Q: A glutamate sits on a helical stretch of the target, with charged neighbours on one side and a hydrophobic patch on the other. The protein is large ribosomal subunit protein bL9 from Candidatus Cloacimonadota, possibly just one domain.

Target: MNIILKKNVESLGDVGDVVKVADGYARNFLFPKGFAIQATDKNKKLIEKFKDEEEKRLAEELKQAEMIIKQIEKNPMLFTRIADENGHLYGSVNEQDIVNELKEKDLIIDKHNVKMEQHIKELGDHEVTIELKGEIQGTLKIKVEKEEKE

Starting nanobody: QVQLVESGGGLVQAGGSLRLSCAASGRTTPDYNLAWFRQAPGKEREFVAAVGRRGRTKYADSVKGRFTISRDNAKNTVFLQMNSLKPEDTAVYYCAAVIRTRITRGEDDYRYWGQGTQVTVSS

Modelled complex:
């Protein structure tokens, strides 16, 4: 059936597009989730309204991403880890460790937003890139200190 | 709710240069992907260049190396520097804008359009 997208949907297209999809996909997923409506002549009159709403939503999402990046760049992160005599960690600091630490500061991101070529395996100062939607990115400063026995 | 106004078009000899400007009013331009399109007489409107929110650029193959798109967010302006102009570059040039997460080349993907400025390149 032909449907009108109410939102940008990655594999289908952009808000206001008329797309042909399987009937079951529309009825069981797209319509209930509010992603689309049936492409009738009456409903096509709503396309500009959908575009206005999606534009407003996306602009707000991008503003929130910018605020998150600003907070990340203002707040260097500290990890304490067990390390050997040469400063090598017995484990590592990985993407999930960073996500968990940010969550404790009410900064919610996904693991894939943390850009690491290699996990952190040494004491000292490190930098990690955080990339959010809209190609919005910032540098997270991380310090790894040796855990002291008490 | 952005209005776009192009300027800087005109008549120039082949091999010459022009700089087009597009002034935006309304919503802050840093949110927009911005583009130039052109339409020659009797032809469909075609993509020329685009610049993303973060400064990433894309160009049509026919203009790579000769044209440069740039943006000045403080002045709400996008520019197209056109060097080594050819008679084939003769067209009405349009500025376009859309809020998207990624740069796009498709005419139908752009929501806001200017009225166009004429560029004529003589032999």
């Amino acid at each position: 059936m032909n449907i009108i997208l109410k939102k940008n949907v990655e594999s289908l297209g952009d808000v206001g597009d008329v797309v042909k999809v399987a009937d079951g996909y529309a009825r069981n997923f797209l319509f209930p989730k509010g992603f689309a409506i049936q492409a009738t002549d009456k409903n096509k009159k709503l396309i500009e309204k959908f575009k206005d709403e999606e534009e407003k939503r996306l602009a707000e999402e991008l503003k929130q991403a910018e605020m998150i990046i600003k907070q990340i760049e203002k707040n260097p992160m500290l990890f304490t880890r067990i390390a050997d005599e040469n400063g090598h960690l017995y484990g590592s600091v990985n993407e999930q460790d960073i996500v968990n630490e940010l969550k404790e500061k009410d900064l919610i991101i996904d693991k894939h937003n943390v850009k690491m070529e290699q996990h952190i395996k040494e004491l000292g100062d490190h930098e990690v890139t955080i990339e959010l939607k809209g190609e919005i990115q910032g540098t997270l400063k991380i310090k790894v200190e040796k855990e002291e026995k008490e | 709710q952005v209005q776009l106004v192009e300027s800087g078009g005109g008549l120039v000899q082949a091999g010459g240069s022009l700089r087009l400007s597009c002034a935006a009013s309304g919503r802050t331009t840093p949110d927009y992907n911005l583009a130039w399109f052109r339409q020659a007489p009797g032809k469909e409107r075609e993509f020329v260049a685009a610049v993303g929110r973060r400064g990433r650029t894309k160009y049509a193959d026919s203009v790579k190396g000769r044209f440069t798109i740039s943006r000045d967010n403080a002045k709400n302006t996008v520019f197209l520097q056109m060097n080594s102009l050819k008679p084939e570059d003769t067209a009405v040039y349009y500025c376009a804008a859309v809020i998207r997460t990624r740069i796009t080349r498709g005419e139908d993907d752009y929501r806001y359009w200017g009225q166009g400025t004429q560029v004529t390149v003589s032999s």

How should I read the site?

A: That glutamate is E55, numbering sequentially along each chain. Target E48 and D52 add negative charge, while L58, A59 and L62 form the patch. All structures and outcomes here are computed, with binding judged from modelled interfaces rather than measured. Each round mutates the template, the best design so far.

Q: The first round makes R27G, R54N, I99V and R111M in the binder. R27 has no stable contact, and R54 touches target I136. In CDR3, I99 rests on E55, L58 and A59, while R111 lies against K51 and forms salt bridges with E48, D52 and E55. What happens?

A: The set is expected to reduce affinity, and no reliable pose emerges. Methionine cannot form those salt bridges, though any of the mutations could contribute.

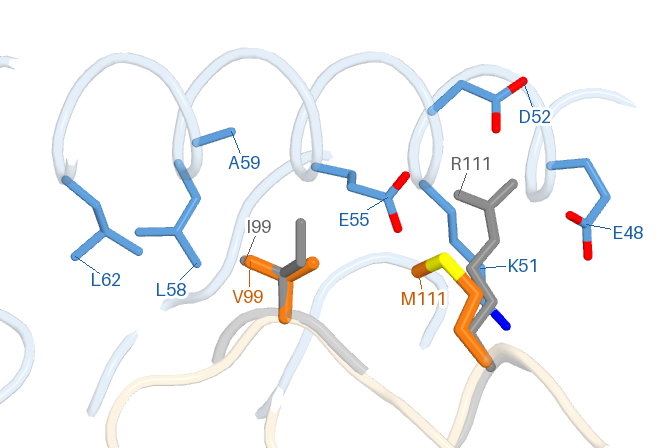
I99V and R111M overlaid on the earlier pose near E48, D52, E55 and L58, with old side chains gray, new ones orange and target residues blue. Dashes in these pictures mark polar contacts in a single prediction; the text counts only contacts that most of the models share.

Q: What about R53Y, R56K, I99L and G106S? In CDR2, R53 touches target L62 and pairs with E66, and R56 grazes E135. I99 sits on the helix; G106 has no lasting contact.

A: Together they are expected to reduce affinity. The binder's placement becomes uncertain, leaving no contacts to explain why.

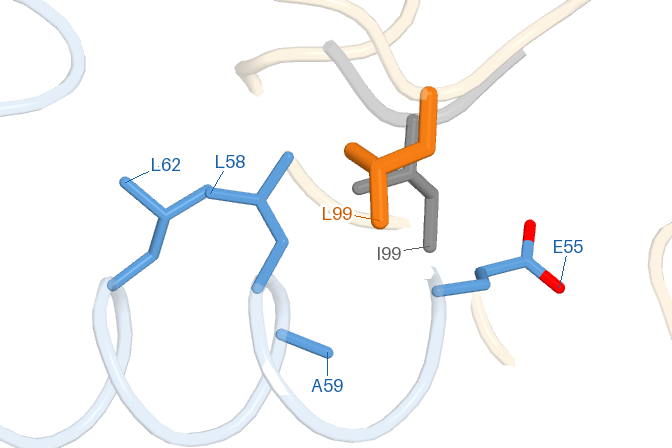
I99L beside target E55, L58, A59 and L62.

Q: And R56S with R111T, replacing the arginines near E135 and the acidic cluster?

A: Reduced affinity is expected, with no dependable pose. Threonine is short and neutral, so lost salt bridges are a plausible cause.

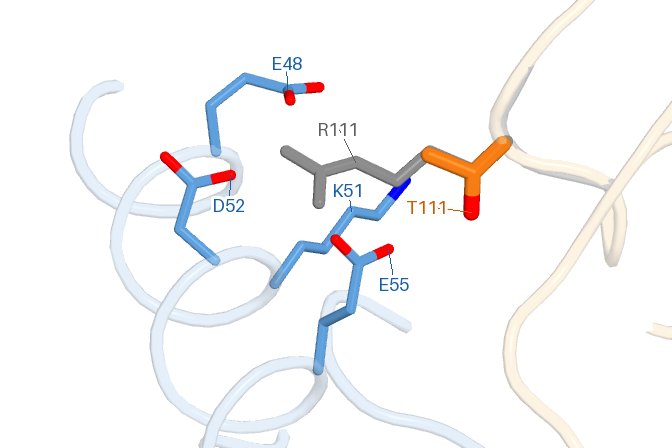
R111T overlaid on the earlier pose near E48, K51, D52 and E55.

Q: Next come R27G, R53S, I99T and R111D, changing the uninvolved R27 and the residues on L62, L58 and the cluster.

A: This combination is expected to reduce affinity. The model cannot settle on a pose. Aspartate would face like charges, but its share of the loss is unknown.

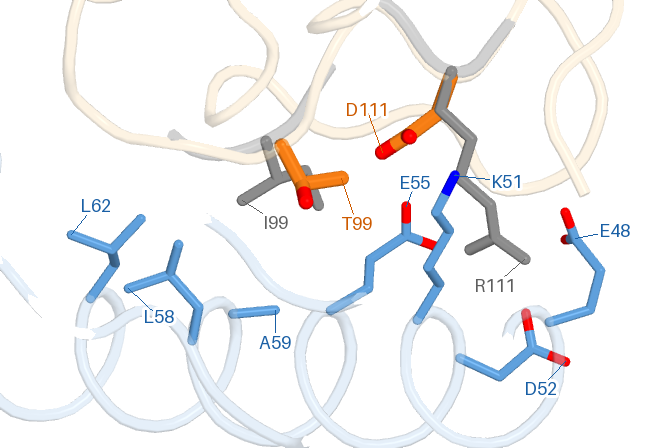
R111D and I99T overlaid on the earlier pose near E48, D52, E55 and L58.

Q: How do R27D, R53L, R111K and Y112H fare? R27 is free, R53 pairs with E66, R111 with the cluster, and Y112 both rests on E55 and hydrogen-bonds to it.

A: They are expected to reduce affinity, and the binding mode is unresolved. Lysine keeps the charge without arginine's broad hydrogen-bonding head, but the accompanying mutations prevent a verdict on it.

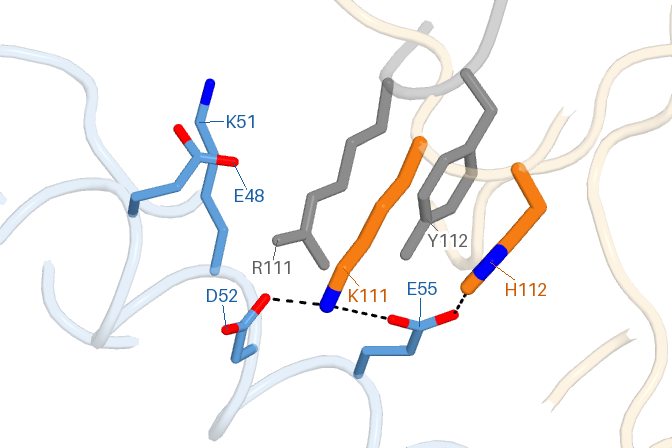
R111K and Y112H beside target E48, K51, D52 and E55.

Q: R111I and Y112F change neighbours that both grip E55. What follows?

A: Affinity is expected to fall, and no convincing pose remains. Neither replacement can hydrogen-bond to a carboxylate, which may explain it.

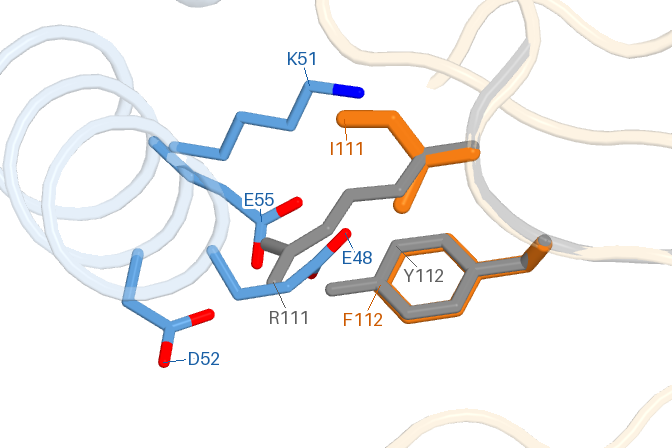
R111I and Y112F overlaid on the earlier pose near E48, D52 and E55.

Q: What of Y32H and T101I? Y32 in CDR1 brushes E55, and T101 in CDR3 leans on target K133.

A: The pair is expected to reduce affinity. With the pose in doubt, the cause stays unclear.

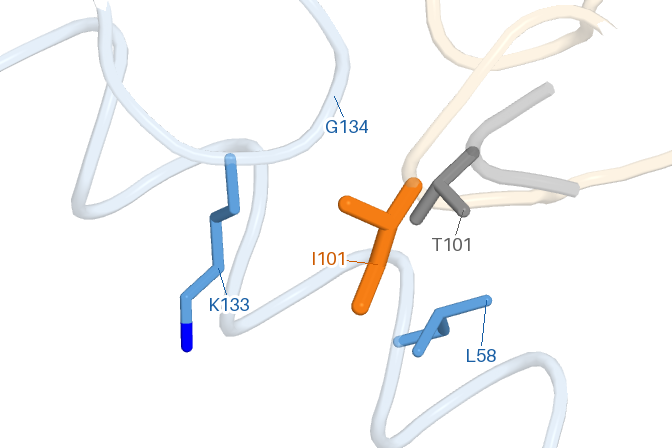
T101I beside target L58, K133 and G134.

Q: And R111N alone, at the position bridging E48, D52 and E55?

A: It is expected to reduce affinity, leaving no trustworthy pose. This isolates R111 and suggests that polarity is insufficient without its reach and charge.

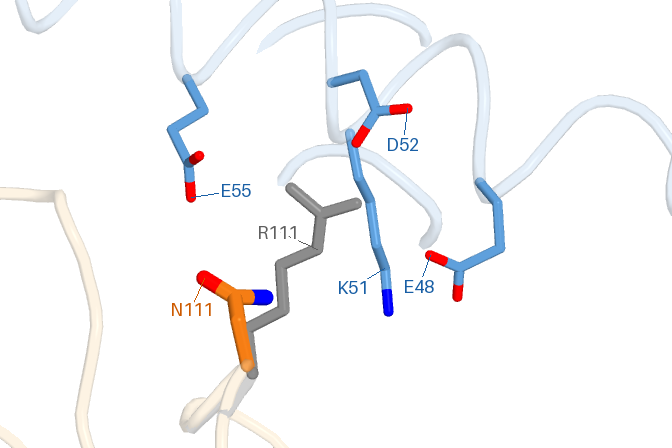
R111N overlaid on the earlier pose near E48, K51, D52 and E55.

Q: What does R56K do alone, where arginine only skims E135?

A: Affinity is expected to stay about the same. Lysine lies against E135 and forms a salt bridge, perhaps too exposed to add much. The template keeps R56.

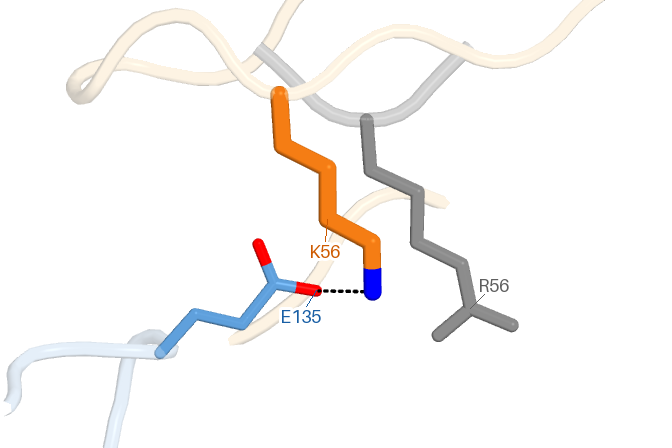
R56K beside target E135.

Q: How about I99T, in the spot against E55, L58 and A59?

A: A reduction in affinity is expected, with no firm pose. Threonine's hydroxyl probably suits this largely nonpolar contact poorly.

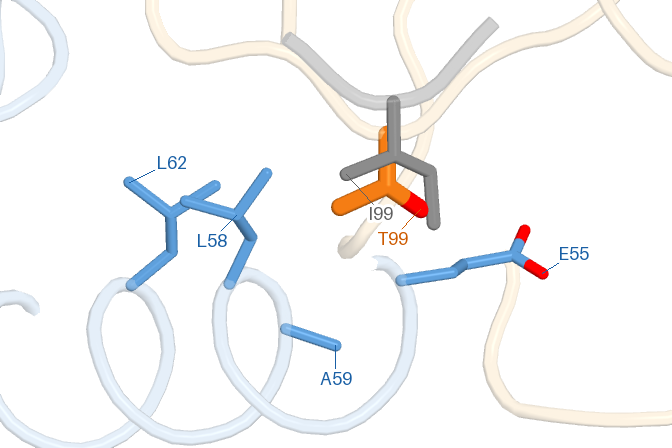
I99T beside target E55, L58, A59 and L62.

Q: And Y112H, changing the ring that hydrogen-bonds to E55?

A: That is expected to reduce affinity, and the placement is unreliable. The shorter histidine may fail to reach the glutamate as tyrosine does.

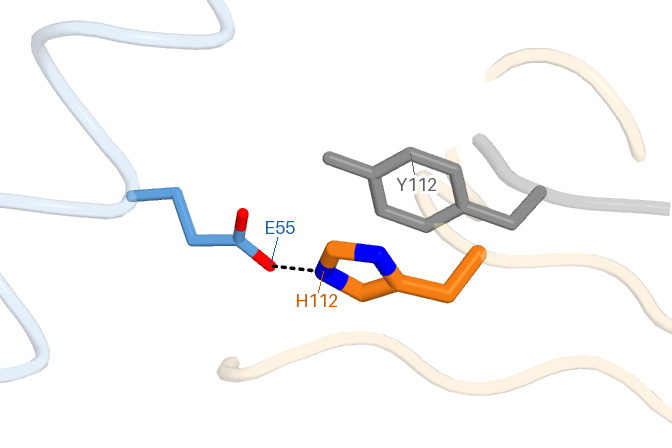
Y112H beside target E55.

Q: Now D31F with R53Y. D31 in CDR1 hardly reaches A59, while R53 touches L62 and pairs with E66.

A: These are expected to enhance affinity, and both enter the template. F31 lies against L62, K63 and E66, and Y53 against L62 and I136. Covering nonpolar surface with rings may outweigh the lost salt bridge. R53Y also appeared in the second round's losing set, so it cannot be credited alone.

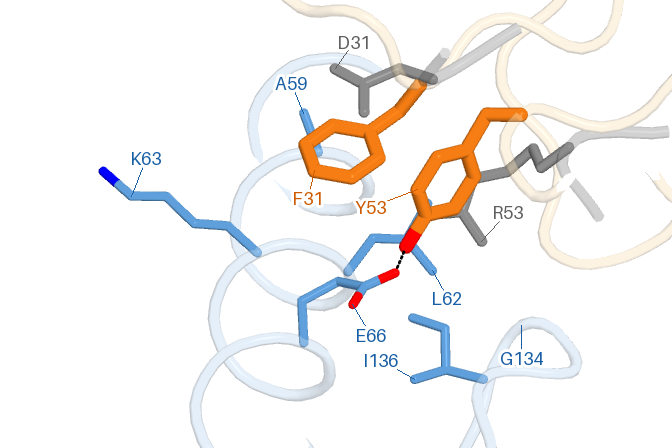
R53Y and D31F beside target L62, K63, E66 and I136.

Q: On that template, T101 touches K133 and G134. What does T101L do?

A: It is expected to reduce affinity. No clear pose results, so contacts offer no explanation, though the larger side chain might be crowded.

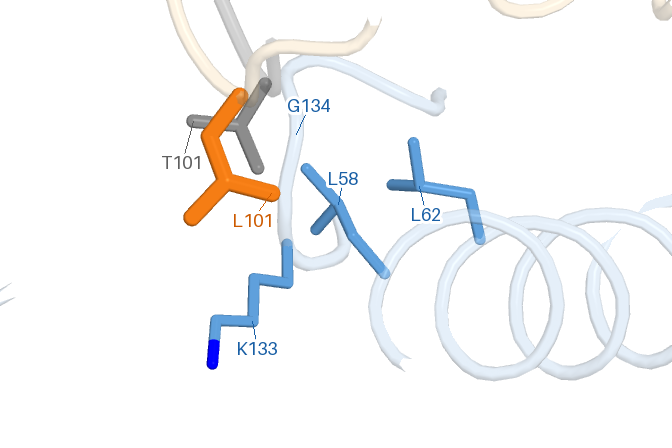
T101L beside target L58, L62, K133 and G134.

Q: And I99V together with T101L? Here I99 touches E55 and L58, and T101 still meets K133 and G134.

A: The pair is expected to enhance affinity and is carried forward. V99 keeps both contacts, while L101 reaches L58, L62 and G134. Since T101L alone loses ground, the smaller valine probably makes room for leucine on the hydrophobic patch.

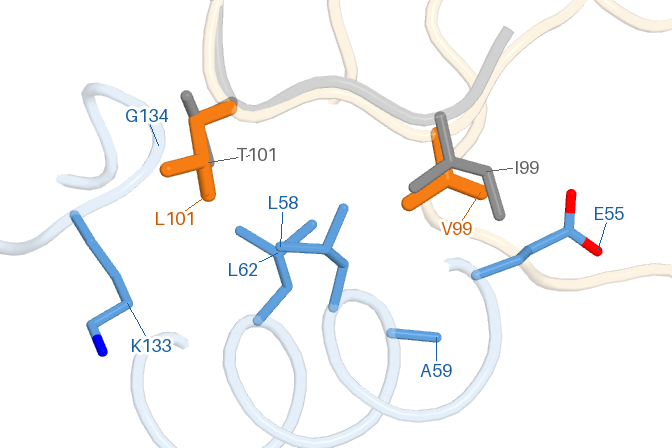
T101L and I99V beside target E55, L58, L62 and G134.

Q: Binder D109 in CDR3 sits close to target D14, a like charge. What about D109R?

A: Enhanced affinity is expected, and the template takes it. R109 rests on D14 and forms salt bridges with D14 and D17, probably turning repulsion into attraction. Elsewhere, F31 gains contact with E66, and Y53 hydrogen-bonds to the G134 backbone.

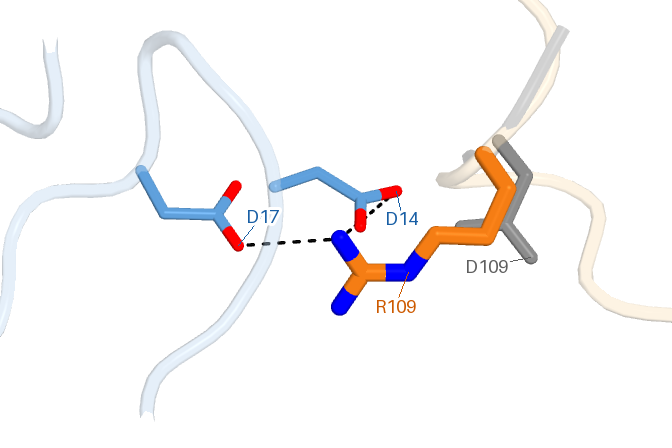
D109R beside target D14 and D17.

Q: What about P30D, L34M, R54I and Y110W? Only R54 has steady contacts, touching I136 and hydrogen-bonding to the Q137 backbone.

A: The group is expected to enhance affinity, and all join the template. I54 lies against E135, while the others still make no lasting contact. Binder T29 now meets A59, and Y32 hydrogen-bonds to E55. The loops may have shifted favorably, but no single mutation can take credit.

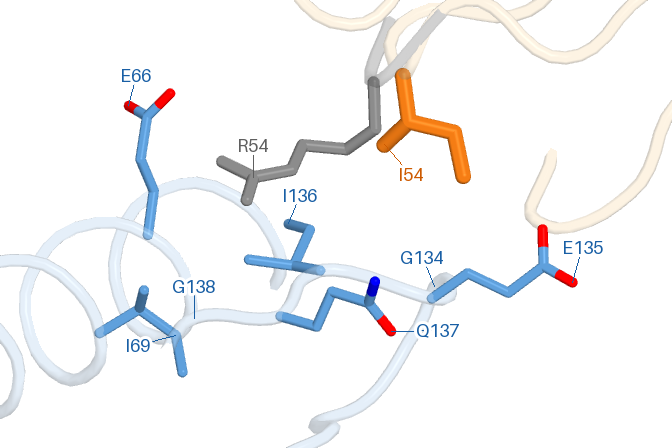
R54I beside target E135, I136 and Q137.

Q: And Y53V with Y112R? Y53 touches L62 and G134 and bonds to the latter's backbone; Y112 rests on E55 and hydrogen-bonds to it.

A: They are expected to reduce affinity sharply. V53 has no stable contact, and T29 leaves A59. R112 forms a salt bridge with E55, which apparently cannot make up for losing both tyrosines.

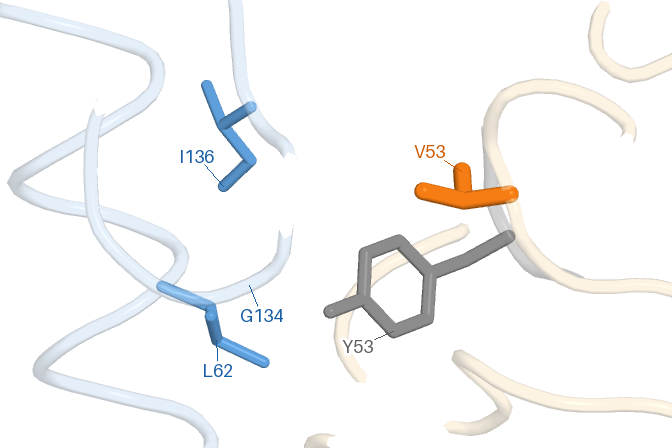
Y53V beside target L62, G134 and I136.

Q: Which design comes out best?

A: The template carrying P30D, D31F, L34M, R53Y, R54I, I99V, T101L, D109R and Y110W. Its modelled interface is confident, and its affinity is expected to be far higher than the start's.

Final nanobody: QVQLVESGGGLVQAGGSLRLSCAASGRTTDFYNMAWFRQAPGKEREFVAAVGYIGRTKYADSVKGRFTISRDNAKNTVFLQMNSLKPEDTAVYYCAAVVRLRITRGEDRWRYWGQGTQVTVSS

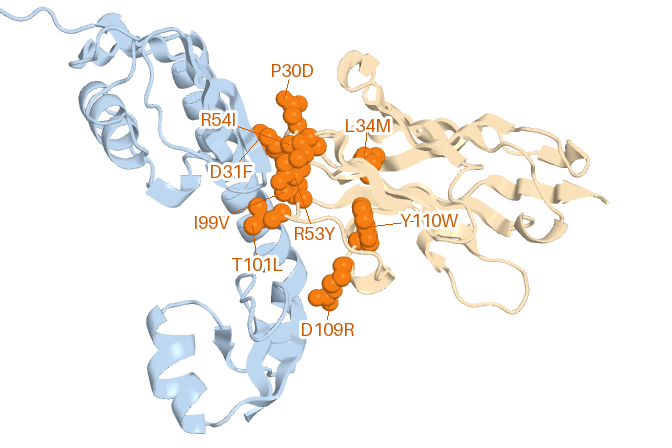
The final complex, with the target pale blue, the binder pale orange and side chains differing from the start as orange spheres.

Q: What does this target want from a binder?

A: The predictions favor long, positive side chains at its acidic spots: binder R111 at target E48, D52 and E55, R100 at D14, and R109 at D14 and D17. Arginine and lysine serve about equally at binder position 56, beside E135. E55 also takes hydrogen bonds from the tyrosines Y32 and Y112.

Around target L58, A59 and L62, they favor nonpolar cover from binder F31, Y53, V99 and L101, with Y53 also bonding to the G134 backbone. Positions 99 and 101 are best chosen together.

They argue against replacing R111 or Y112, leaving an acid at 109, putting threonine at 99, or placing leucine at 101 while 99 is still isoleucine.